# Supplementary Note: Sequential Variants of an Antibody Fv Against a Bacterial DUF4242 Domain-Containing Protein

The surface covered by the binder is a mixed one: greasy loop residues lie beside helical stretches that carry both positive and negative charges, with an acidic strand residue at one edge. It belongs to a bacterial DUF4242 domain-containing protein, and the binder is an antibody Fv made of VH and VL. All structures and binding outcomes here come from a structure prediction model; none is measured.

Target sequence: MPRYVVERTFPDGLNVPMNEAGADAMGGVIMRNAEKGVTWVQSFVSADKKQSFCVYDAPSPEAIRATAQKNMLPVDKITEVRVLDPYFYR

Starting binder, VH and VL: VH: EVQLVESGGGLVQPGGSLRLSCAASGFTVSKYIMHWVRQAPGKGLEWVASIYSRLFIISYADSVKGRFTISADTSKNTAYLQMNSLRAEDTAVYYCARGSEYYDDDDDDDLGFDYWGQGTLVTVSS VL: DIQMTQSPSSLSASVGDRVTITCRASQSIGDGLAWYQQKPGKAPKLLIYSASSLQSGVPSRFSGSRSGTDFTLTISSLQPEDFATYYCQQDYRIYSPTFGQGTKVEIK

Backbone model:
């Protein structure tokens, strides 16, 4: 399964609260992605919350864009990547 | 029937404040990105702010950042635009509009702003 | 921000004419472009979404196309009710959409 990094910009911040409402919102996103074979691996969010770098395993960039549209999530750039893990070099 | 009704416009002095309301019917506000778009007299359309309350995402045009606040009250199915520190260049008709639908209909992506209100006039003048 | 440059700013045409309005994006936006019609004193009305998809209830004489970052709205045979101002709008950046400056279509 190819791996991608998706860059997103939130002009005034991604402000999902750390509560039950925020967990429900994120759970909905995860479920909708999984229905299209787009598996969330992890995300990195900038300190100002205006950028995210979301890592997915997915069949194609087109699948990622389709699920992003369904979730109303912005997509600036999708880059196919490979993993460089320090434990692979130990 | 999908409808959007703006209210709260009027005459205000520079530095003043107004709160605009966009009452929605025929759909659930939280399922859509809601937008405010303004049009100065004789000028084109200018996007002002957006809210997607389901994911807590809000955005503003640079021209209004720090002065305007968009919000939504899902229990009233209404979006709001709080406008502070108003300036003469904020004089415009303010429209609310419904944007992209989020739900999981795989065959139909409703892009664009498919429903607009009638607009409410804001005049900022000494 | 993604700038949308619309041309011409105005045009005069007769009923039955083929009218073409163009809009150019400052960067790639895929098919993330919509076209709106606005008549004086009225809210804009969505005509075309996703560059080329016709909104429900919009006459088939309206069409949209894309070539790279250049987008075209075409009215194949102008009708009296089509005299209006037309705007393009990118929604590629769904949380920072931008409009073109508008094209006024007037009676010749």
């Amino acid at each position: 399964m190819p791996r991608y990094v998706v860059e997103r910009t939130f002009p005034d911040g991604l402000n999902v609260p750390m509560n039950e409402a925020g967990a429900d919102a994120m759970g909905g996103v995860i479920m909708r992605n999984a229905e299209k074979g787009v598996t969330w691996v992890q995300s990195f969010v900038s300190a100002d919350k205006k950028q995210s770098f979301c890592v997915y395993d997915a069949p194609s960039p087109e699948a990622i864009r389709a699920t992003a549209q369904k979730n109303m999530l912005p997509v600036d750039k999708i880059t196919e990547v490979r993993v460089l893990d320090p434990y692979f070099y130990r | 029937e999908v409808q959007l009704v703006e209210s709260g416009g009027g005459l205000v002095q520079p530095g003043g404040s107004l709160r605009l309301s966009c009452a929605a019917s025929g759909f659930t506000v939280s399922k859509y990105i809601m937008h405010w778009v303004r049009q100065a007299p004789g000028k084109g359309l200018e996007w002002v702010a957006s809210i997607y309350s389901r994911l807590f995402i809000i955005s503003y045009a640079d021209s209004v950042k720090g002065r305007f606040t968009i919000s939504a009250d899902t229990s009233k199915n209404t979006a709001y635009l709080q406008m502070n520190s108003l300036r003469a260049e904020d004089t415009a008709v303010y429209y609310c509009a419904r944007g992209s639908e989020y739900y999981d209909d795989d065959d139909d992506d409703d892009l664009g702003f498919d429903y607009w209100g009638q607009g409410t006039l804001v005049t900022v003048s000494s | 921000d993604i700038q949308m440059t619309q041309s011409p700013s105005s045009l005069s045409a007769s009923v039955g004419d083929r009218v073409t309005i163009t809009c150019r994006a400052s960067q790639s936006i895929g098919d993330g472009l919509a076209w709106y019609q606005q008549k004086p004193g009225k809210a804009p009305k969505l005509l075309i979404y996703s560059a080329s998809s016709l909104q429900s209830g919009v006459p088939s004489r309206f069409s949209g196309s894309r070539s790279g970052t250049d987008f075209t709205l075409t009215i194949s045979s102008l009708q009296p009710e089509d005299f209006a101002t037309y705007y393009c709008q990118q929604d590629y950046r769904i949380y920072s959409p931008t409009f073109g400056q508008g094209t006024k279509v007037e009676i010749k």

Residues are numbered sequentially along each chain, not by an antibody scheme. In the starting model, CDR-H2 supplies most of the nonpolar contact: VH Leu55 packs on target Ala25, Val29 and Leu73, VH Phe56 on Val16, Pro17 and Ala21, and VH Ile57 on Phe10 and Leu14. Target Met72 sits centrally, touched by both chains. Salt bridges join VH Lys65 to target Asp12, VH Asp106 to Lys36 and VL Arg93 to Asp76. Each variant below is compared with the incumbent, the best design at that point, which is initially the starting binder.

## 1. VH Phe56, Ile57 and Glu101

The variant combines VH p.Phe56His, p.Ile57Tyr and p.Glu101Met, and is predicted to be damaging. In the incumbent, Phe56 and Ile57 fill nonpolar loop surface, while Glu101 in CDR-H3 only grazes target Met72. The variant's own pose is too uncertain to read. A more polar His56 probably suits Val16 and Pro17 less well, but the three mutations are not separated.

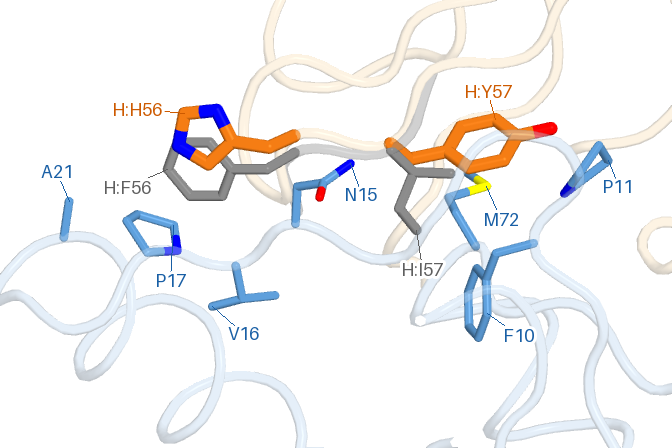
VH p.Phe56His (gray to orange) and p.Ile57Tyr, laid onto the earlier design's pose, near target Phe10, Val16, Pro17 and Ala21 (blue). Each close-up shows one of several predicted models, with close polar atoms joined by dashes; a bond that most other predictions lack is treated as absent in the text.

## 2. VH Tyr52, Glu101 and Asp106

With VH p.Tyr52Asp, p.Glu101Gln and p.Asp106Thr together, the modelled interface deteriorates. Tyr52 in CDR-H2 packs on target Met72, and Asp106 in CDR-H3 pairs with Lys36. No reliable placement is available for the replacements. One plausible reason is charge: the variant puts an acid against a nonpolar methionine and removes another acid from a lysine.

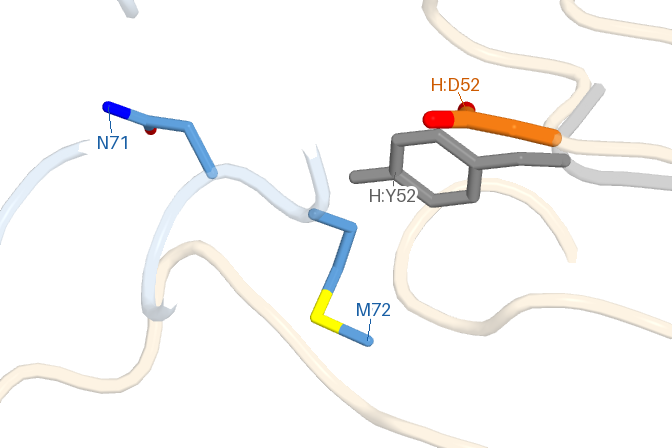
VH p.Tyr52Asp beside target Asn71 and Met72.

## 3. VH Leu111 and VL Tyr95

VH p.Leu111Phe and VL p.Tyr95Phe form a variant computed to be unfavorable. Leu111 makes only marginal contact with target Gln69. VL Tyr95, in CDR-L3, does more: its side chain hydrogen-bonds to the backbone of Met72 and packs on Pro74. Phenylalanine keeps the ring but has no hydroxyl, so losing that bond may contribute, although the model does not place the new side chains confidently.

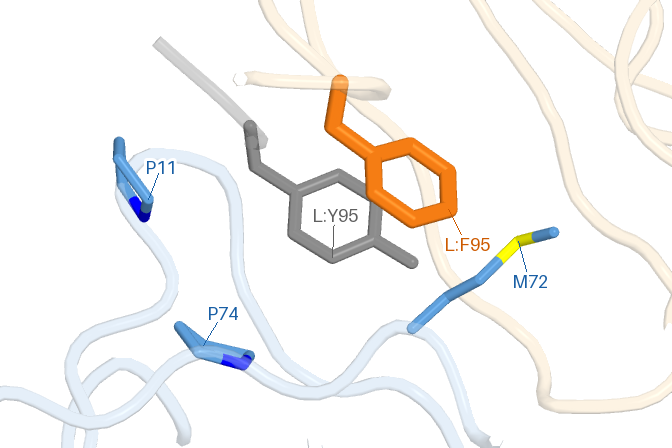
VL p.Tyr95Phe near target Pro11, Met72 and Pro74.

## 4. VH Arg54, Glu101 and VL Arg93

The variant carrying VH p.Arg54Val, VH p.Glu101Arg and VL p.Arg93Lys is predicted to be tolerated, with no real change, and the incumbent stays. VH positions 54 and 101 keep their slight contacts with target Ala25 and Met72. VL Lys93 touches Asp76 only lightly where Arg93 formed a salt bridge, and VH Leu55 loses Ala25. The positive charge at VL 93 is at least conserved, which may soften the loss.

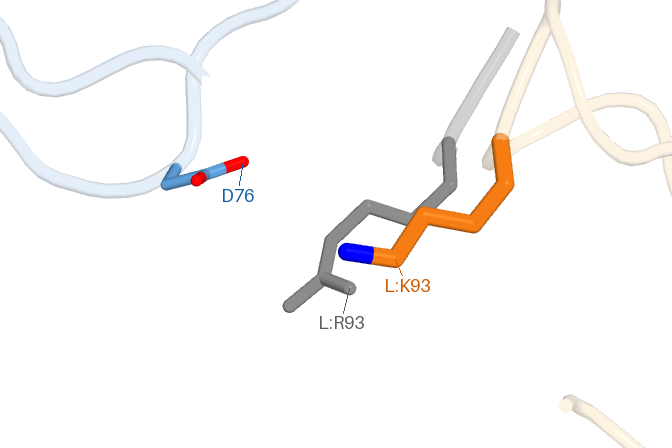
VL p.Arg93Lys beside target Asp76.

## 5. VH Tyr52, Tyr102 and Asp104

Combining VH p.Tyr52Val, p.Tyr102Ile and p.Asp104Trp is computed to be unfavorable. Tyr52 and Tyr102 both pack on target Met72, and Tyr102 also covers Lys70. Asp104 sits near Glu35, an unfavorable pairing of like charges, so removing its charge might have been expected to help. Two aromatic rings disappear at the same time, however, which may outweigh that; without a dependable pose, the balance is unresolved.

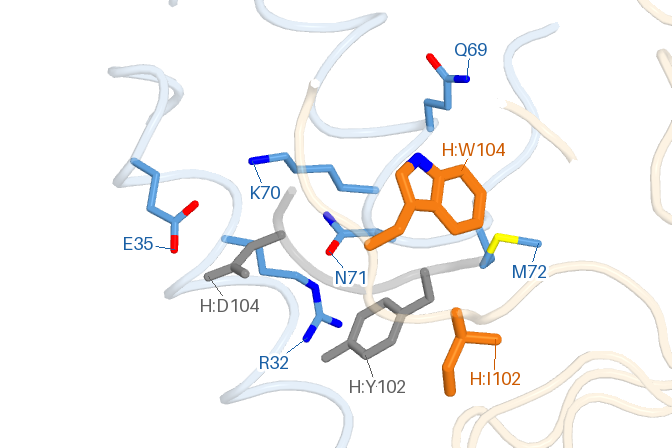
VH p.Tyr102Ile and p.Asp104Trp near target Glu35, Lys70 and Met72.

## 6. VH Ser59, Asp106 and VL Ile94

VH p.Ser59Thr, VH p.Asp106Asn and VL p.Ile94Gln make a variant predicted to be damaging. Ser59 only brushes target Asp12. Asp106 holds a salt bridge with Lys36, and VL Ile94 packs on Met72. The new contacts cannot be trusted, but asparagine lacks the charge for a salt bridge and glutamine is more polar than isoleucine, so either change could contribute.

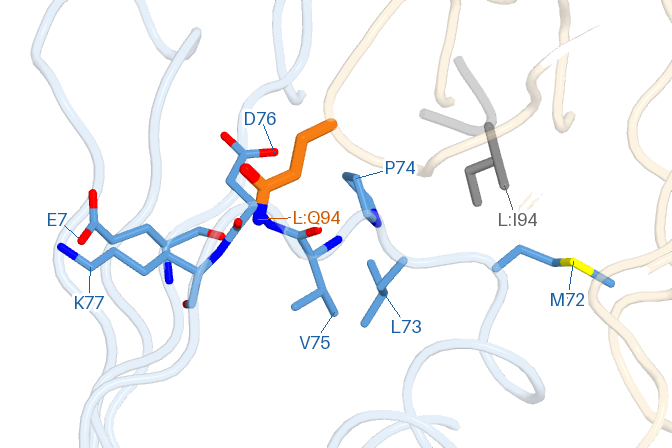
VL p.Ile94Gln, laid onto the earlier design's pose, near target Met72, Leu73 and Asp76.

## 7. VL Tyr92 and Tyr95

In this variant VL p.Tyr92Phe joins VL p.Tyr95Phe, and the modelled interface deteriorates. Tyr92 lies at the margin, lightly touching target Val75 and Asp76, whereas Tyr95 bonds to the Met72 backbone and packs on Pro74. Both mutations remove only a hydroxyl. The one at position 95 has a visible role in the incumbent, making it the likelier source of the loss, though this pair does not prove it.

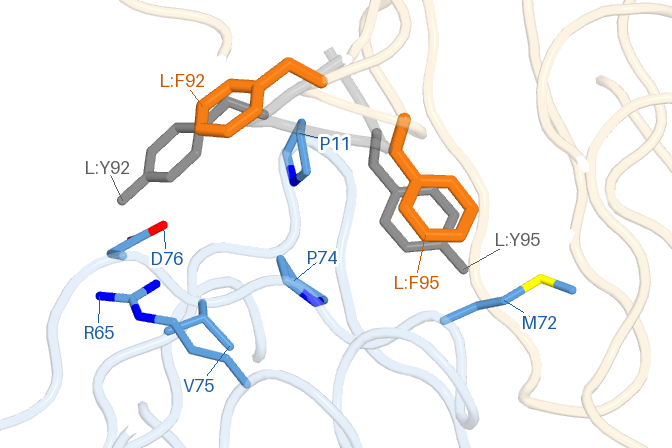
VL p.Tyr95Phe and p.Tyr92Phe near target Met72, Pro74, Val75 and Asp76.

## 8. VH Asp106 and VL Ile94, Tyr95

VH p.Asp106Trp, VL p.Ile94Ala and VL p.Tyr95Ile together are predicted to be damaging. The incumbent uses these positions for a salt bridge to target Lys36, packing on Met72, and a side-chain hydrogen bond to the Met72 backbone. None of the replacements can supply the same interaction in full: tryptophan has no negative charge, alanine is small and isoleucine has no hydroxyl. Their individual shares remain unknown.

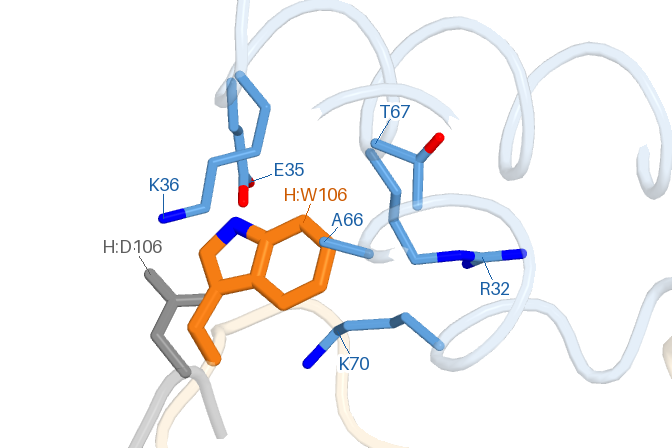
VH p.Asp106Trp near target Glu35, Lys36 and Lys70.

## 9. VH Tyr52, Glu101 and Tyr102

The variant with VH p.Tyr52Leu, p.Glu101Val and p.Tyr102Trp is computed to be unfavorable. Tyr52 and Tyr102 flank target Met72, with Tyr102 reaching Lys70 as well; Glu101 contributes little. Leu52 remains nonpolar but loses the aromatic ring, while Trp102 is bulkier than tyrosine. Either could disturb the packing, but the model offers no confident view of how.

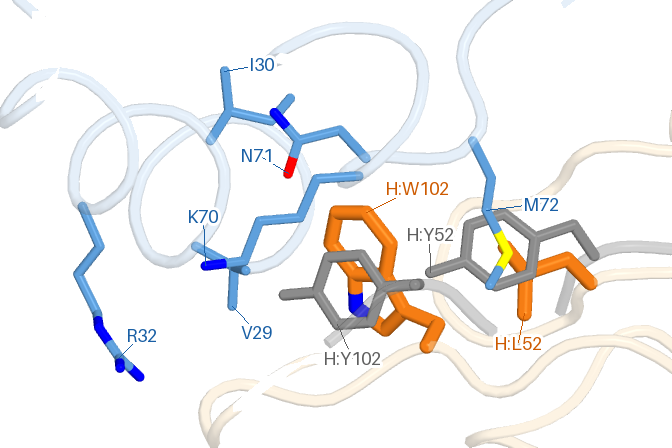
VH p.Tyr102Trp and p.Tyr52Leu near target Lys70, Asn71 and Met72.

## 10. VH Ile57, Tyr102 and Tyr103

VH p.Ile57Pro, p.Tyr102Phe and p.Tyr103Glu are introduced together, and the modelled interface deteriorates. Ile57 packs on target Phe10 and Leu14, and Tyr102 on Lys70 and Met72, while Tyr103 has no lasting target contact. Proline restricts the backbone, a possible problem within CDR-H2. Since the variant has no well-defined pose, that remains a suggestion.

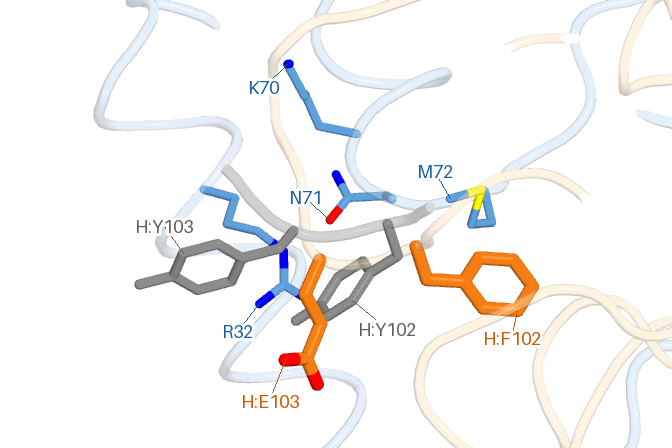
VH p.Tyr102Phe and p.Tyr103Glu, laid onto the earlier design's pose, near target Arg32, Lys70 and Met72.

## 11. VH Leu55, Ile58 and Tyr102

Here VH p.Leu55Phe, p.Ile58Val and p.Tyr102Lys are combined, a variant predicted to be damaging. Leu55 nestles among target Ala25, Val29 and Leu73; Ile58 merely skims Asp12 and Gly13. Tyr102 packs on Met72 and Lys70, so Lys102 would bring a second positive charge towards a lysine. That repulsion is a reasonable partial explanation, but the larger Phe55 is not ruled out.

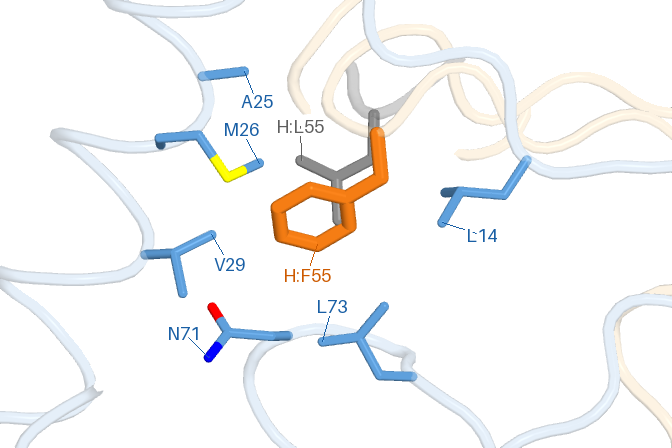
VH p.Leu55Phe near target Ala25, Val29 and Leu73.

## 12. VH Gly99 and Asp109

VH p.Gly99His and p.Asp109Ala, both in CDR-H3, are together predicted to be advantageous, and the variant becomes the incumbent. The contacts do not explain why. Position 99 has no steady target contact before or after, and position 109 only grazes target Gln69 in both models. Elsewhere, Leu55 even loses Ala25 and Tyr102 loses Met72.

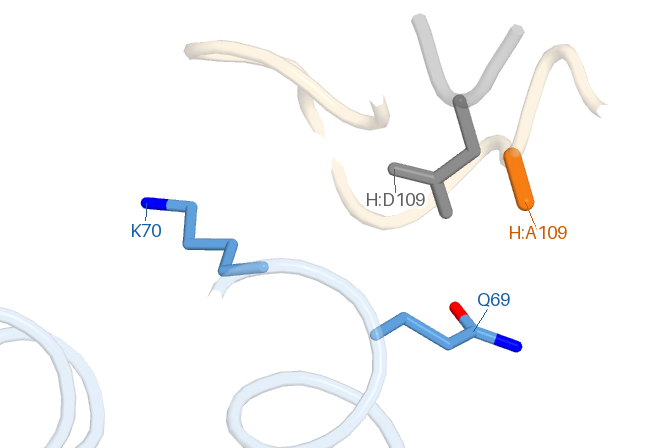
VH p.Asp109Ala near target Gln69 and Lys70.

## 13. VH Lys31, Arg54 and Asp104

Built on the new incumbent, the variant with VH p.Lys31Asn, p.Arg54Lys and p.Asp104Tyr is computed to be unfavorable. Position 31 stays clear of the target, and Lys54 keeps a positive charge near target Arg32, just as Arg54 did. Asp104 lightly touches Lys70, but Tyr104 finds no steady partner in this model. These small differences do not clearly account for the result.

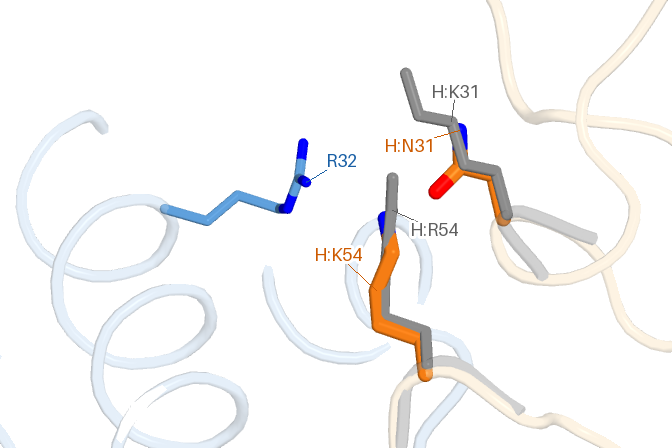
VH p.Arg54Lys and p.Lys31Asn near target Arg32.

## 14. VH Ile33, Tyr52 and Phe56

For VH p.Ile33Val, p.Tyr52Gln and p.Phe56Ile, the modelled interface deteriorates, although this pose is readable. Val33 and Gln52 still pack on target Met72. Ile56 keeps Pro17 but gives up Val16 and Ala21, gaining Asn15 through packing and a backbone–backbone hydrogen bond. Leu55 adds Val16 and Ala25, and Ser59 adds Pro11. Extra contacts evidently do not guarantee a better prediction; the lost aromatic rings may matter more.

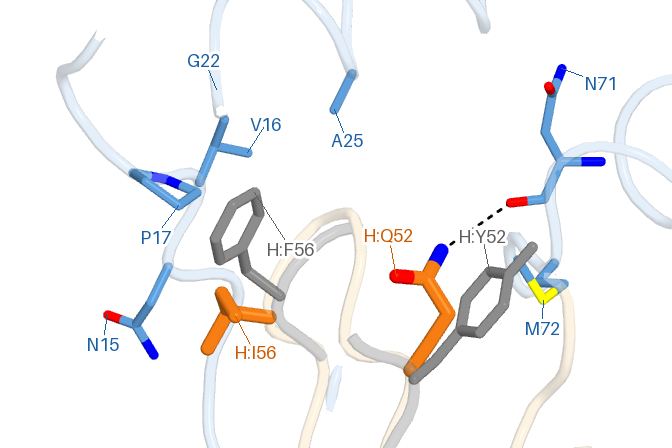
VH p.Phe56Ile and p.Tyr52Gln near target Asn15, Val16, Pro17 and Met72.

## 15. VH Leu55, Asp107 and VL Tyr95

VH p.Leu55Ile, VH p.Asp107Asn and VL p.Tyr95Ser form a variant predicted to be severely damaging. The incumbent's Leu55 packs on target Val29 and Leu73, Asp107 pairs with Lys36 and rests on Ala66, and VL Tyr95 anchors to Met72 and Pro74. Serine keeps a hydroxyl but loses the aromatic bulk, and asparagine loses the charge. Three contact sites change at once, so the large drop cannot be assigned to one.

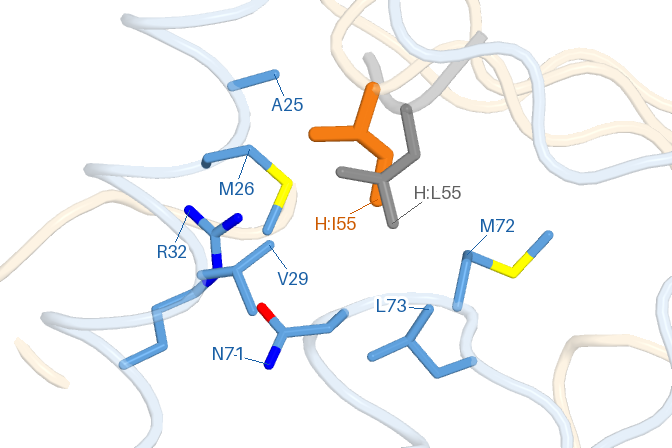
VH p.Leu55Ile near target Ala25, Val29 and Leu73.

## 16. VH Ile33, Ile58 and Tyr103

The variant bearing VH p.Ile33Leu, p.Ile58Thr and p.Tyr103Asp is predicted to be advantageous and becomes the incumbent. Leu33 in CDR-H1 still packs on target Met72, Thr58 still only touches Asp12, and position 103 remains without steady contact. The visible change is elsewhere: the unmutated Asp104 now forms a salt bridge with Lys70. This opposite-charge pairing may help, though which mutation brings it about is unclear.

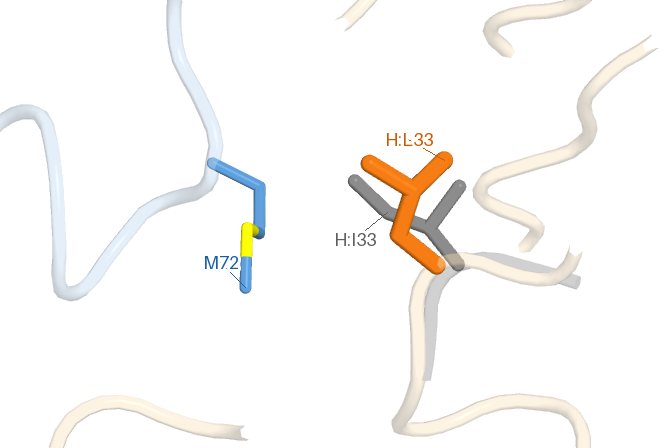
VH p.Ile33Leu beside target Met72.

## 17. VH Asp104 and Asp110

VH p.Asp104Tyr and p.Asp110Tyr together are computed to be neutral, leaving the incumbent in place. Tyr104 trades the salt bridge with target Lys70 for packing on the same residue, and no longer places a negative charge near Glu35. Tyr110 gains a hydrogen bond to Arg65, and Leu55 regains Ala25. The lost salt bridge may offset these gains.

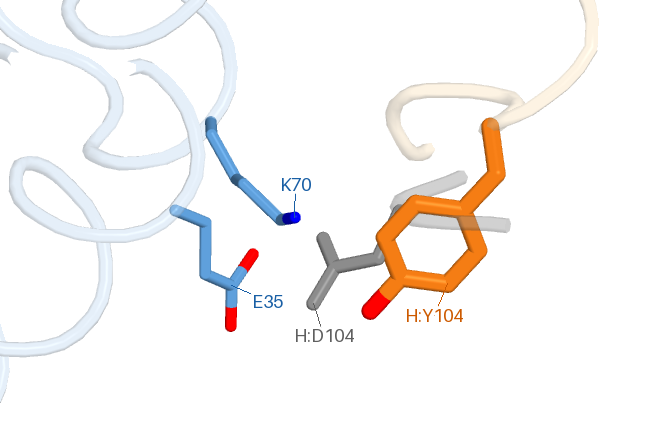
VH p.Asp104Tyr near target Glu35 and Lys70.

## 18. VH Ser100, Asp104 and VL Arg93

Joining VH p.Ser100Gly and p.Asp104Tyr with VL p.Arg93Lys yields a variant predicted to be advantageous, and it replaces the incumbent. Tyr104 now hydrogen-bonds through its side chain to the backbone of target Arg32 and packs on Glu35, Lys36, Ala66, Thr67 and Lys70. Glu101 gains a salt bridge with Lys70, and Tyr102 a backbone hydrogen bond to it. Gly100 still barely meets Met72, and VL Lys93 keeps the salt bridge with Asp76. The broad contact of Tyr104 is a likely contributor, not an isolated cause.

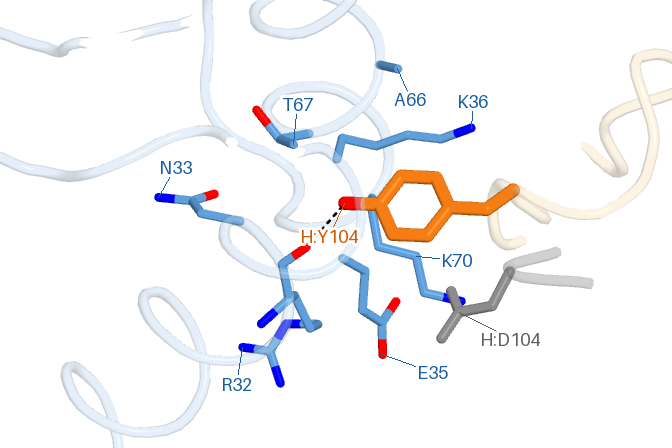
VH p.Asp104Tyr near target Arg32, Glu35, Lys36, Ala66, Thr67 and Lys70.

## Final design and what this target wants

The last variant is the overall best, and is predicted to be far more favorable than the starting binder, with moderate confidence in its interface. It carries VH p.Ile33Leu, p.Ile58Thr, p.Gly99His, p.Ser100Gly, p.Tyr103Asp, p.Asp104Tyr and p.Asp109Ala, plus VL p.Arg93Lys.

Final binder, VH and VL: VH: EVQLVESGGGLVQPGGSLRLSCAASGFTVSKYLMHWVRQAPGKGLEWVASIYSRLFITSYADSVKGRFTISADTSKNTAYLQMNSLRAEDTAVYYCARHGEYDYDDDDADLGFDYWGQGTLVTVSS VL: DIQMTQSPSSLSASVGDRVTITCRASQSIGDGLAWYQQKPGKAPKLLIYSASSLQSGVPSRFSGSRSGTDFTLTISSLQPEDFATYYCQQDYKIYSPTFGQGTKVEIK

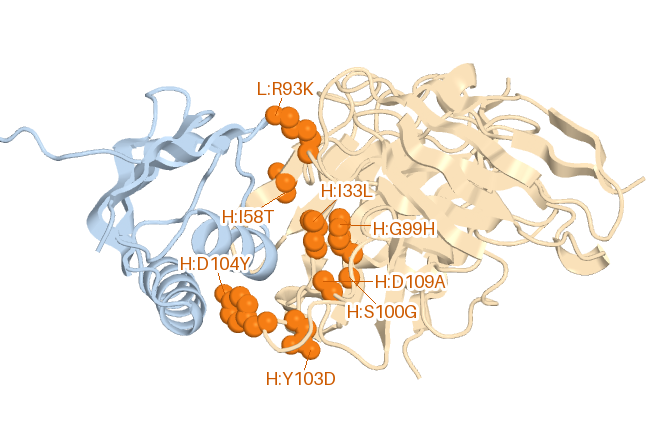
The whole final complex, with the target in pale blue, the binder in pale orange and the side chains that differ from the start as orange spheres.

The predictions favor a nonpolar CDR-H2 ridge: VH Leu55 against target Val29 and Leu73, Phe56 against Val16, Pro17 and Ala21, and Ile57 against Phe10 and Leu14. Every variant altering these residues is predicted to be worse, though always alongside other mutations. Around target Met72, they favor keeping aromatic VH Tyr52 and nonpolar VL Ile94, with leucine accepted at VH 33.

VL Tyr95 appears to need both its ring and its hydroxyl; phenylalanine, isoleucine and serine all occur only in losing combinations. VH Tyr102 likewise has no successful replacement here. VL 93 calls for a positive charge facing Asp76, and lysine serves in place of arginine. VH Lys65 answers Asp12 throughout and is never tested.

VH 104 depends on context: tyrosine there appears in one unfavorable, one neutral and one favorable variant, so its benefit seems to rely on the surrounding loop. The predictions advise against placing positive charge at VH 102 near Lys70, polar or acidic side chains against Met72, or several changes at once among the main contact residues. Acidic side chains fit best where they can meet Lys36 or Lys70 without crowding Glu35.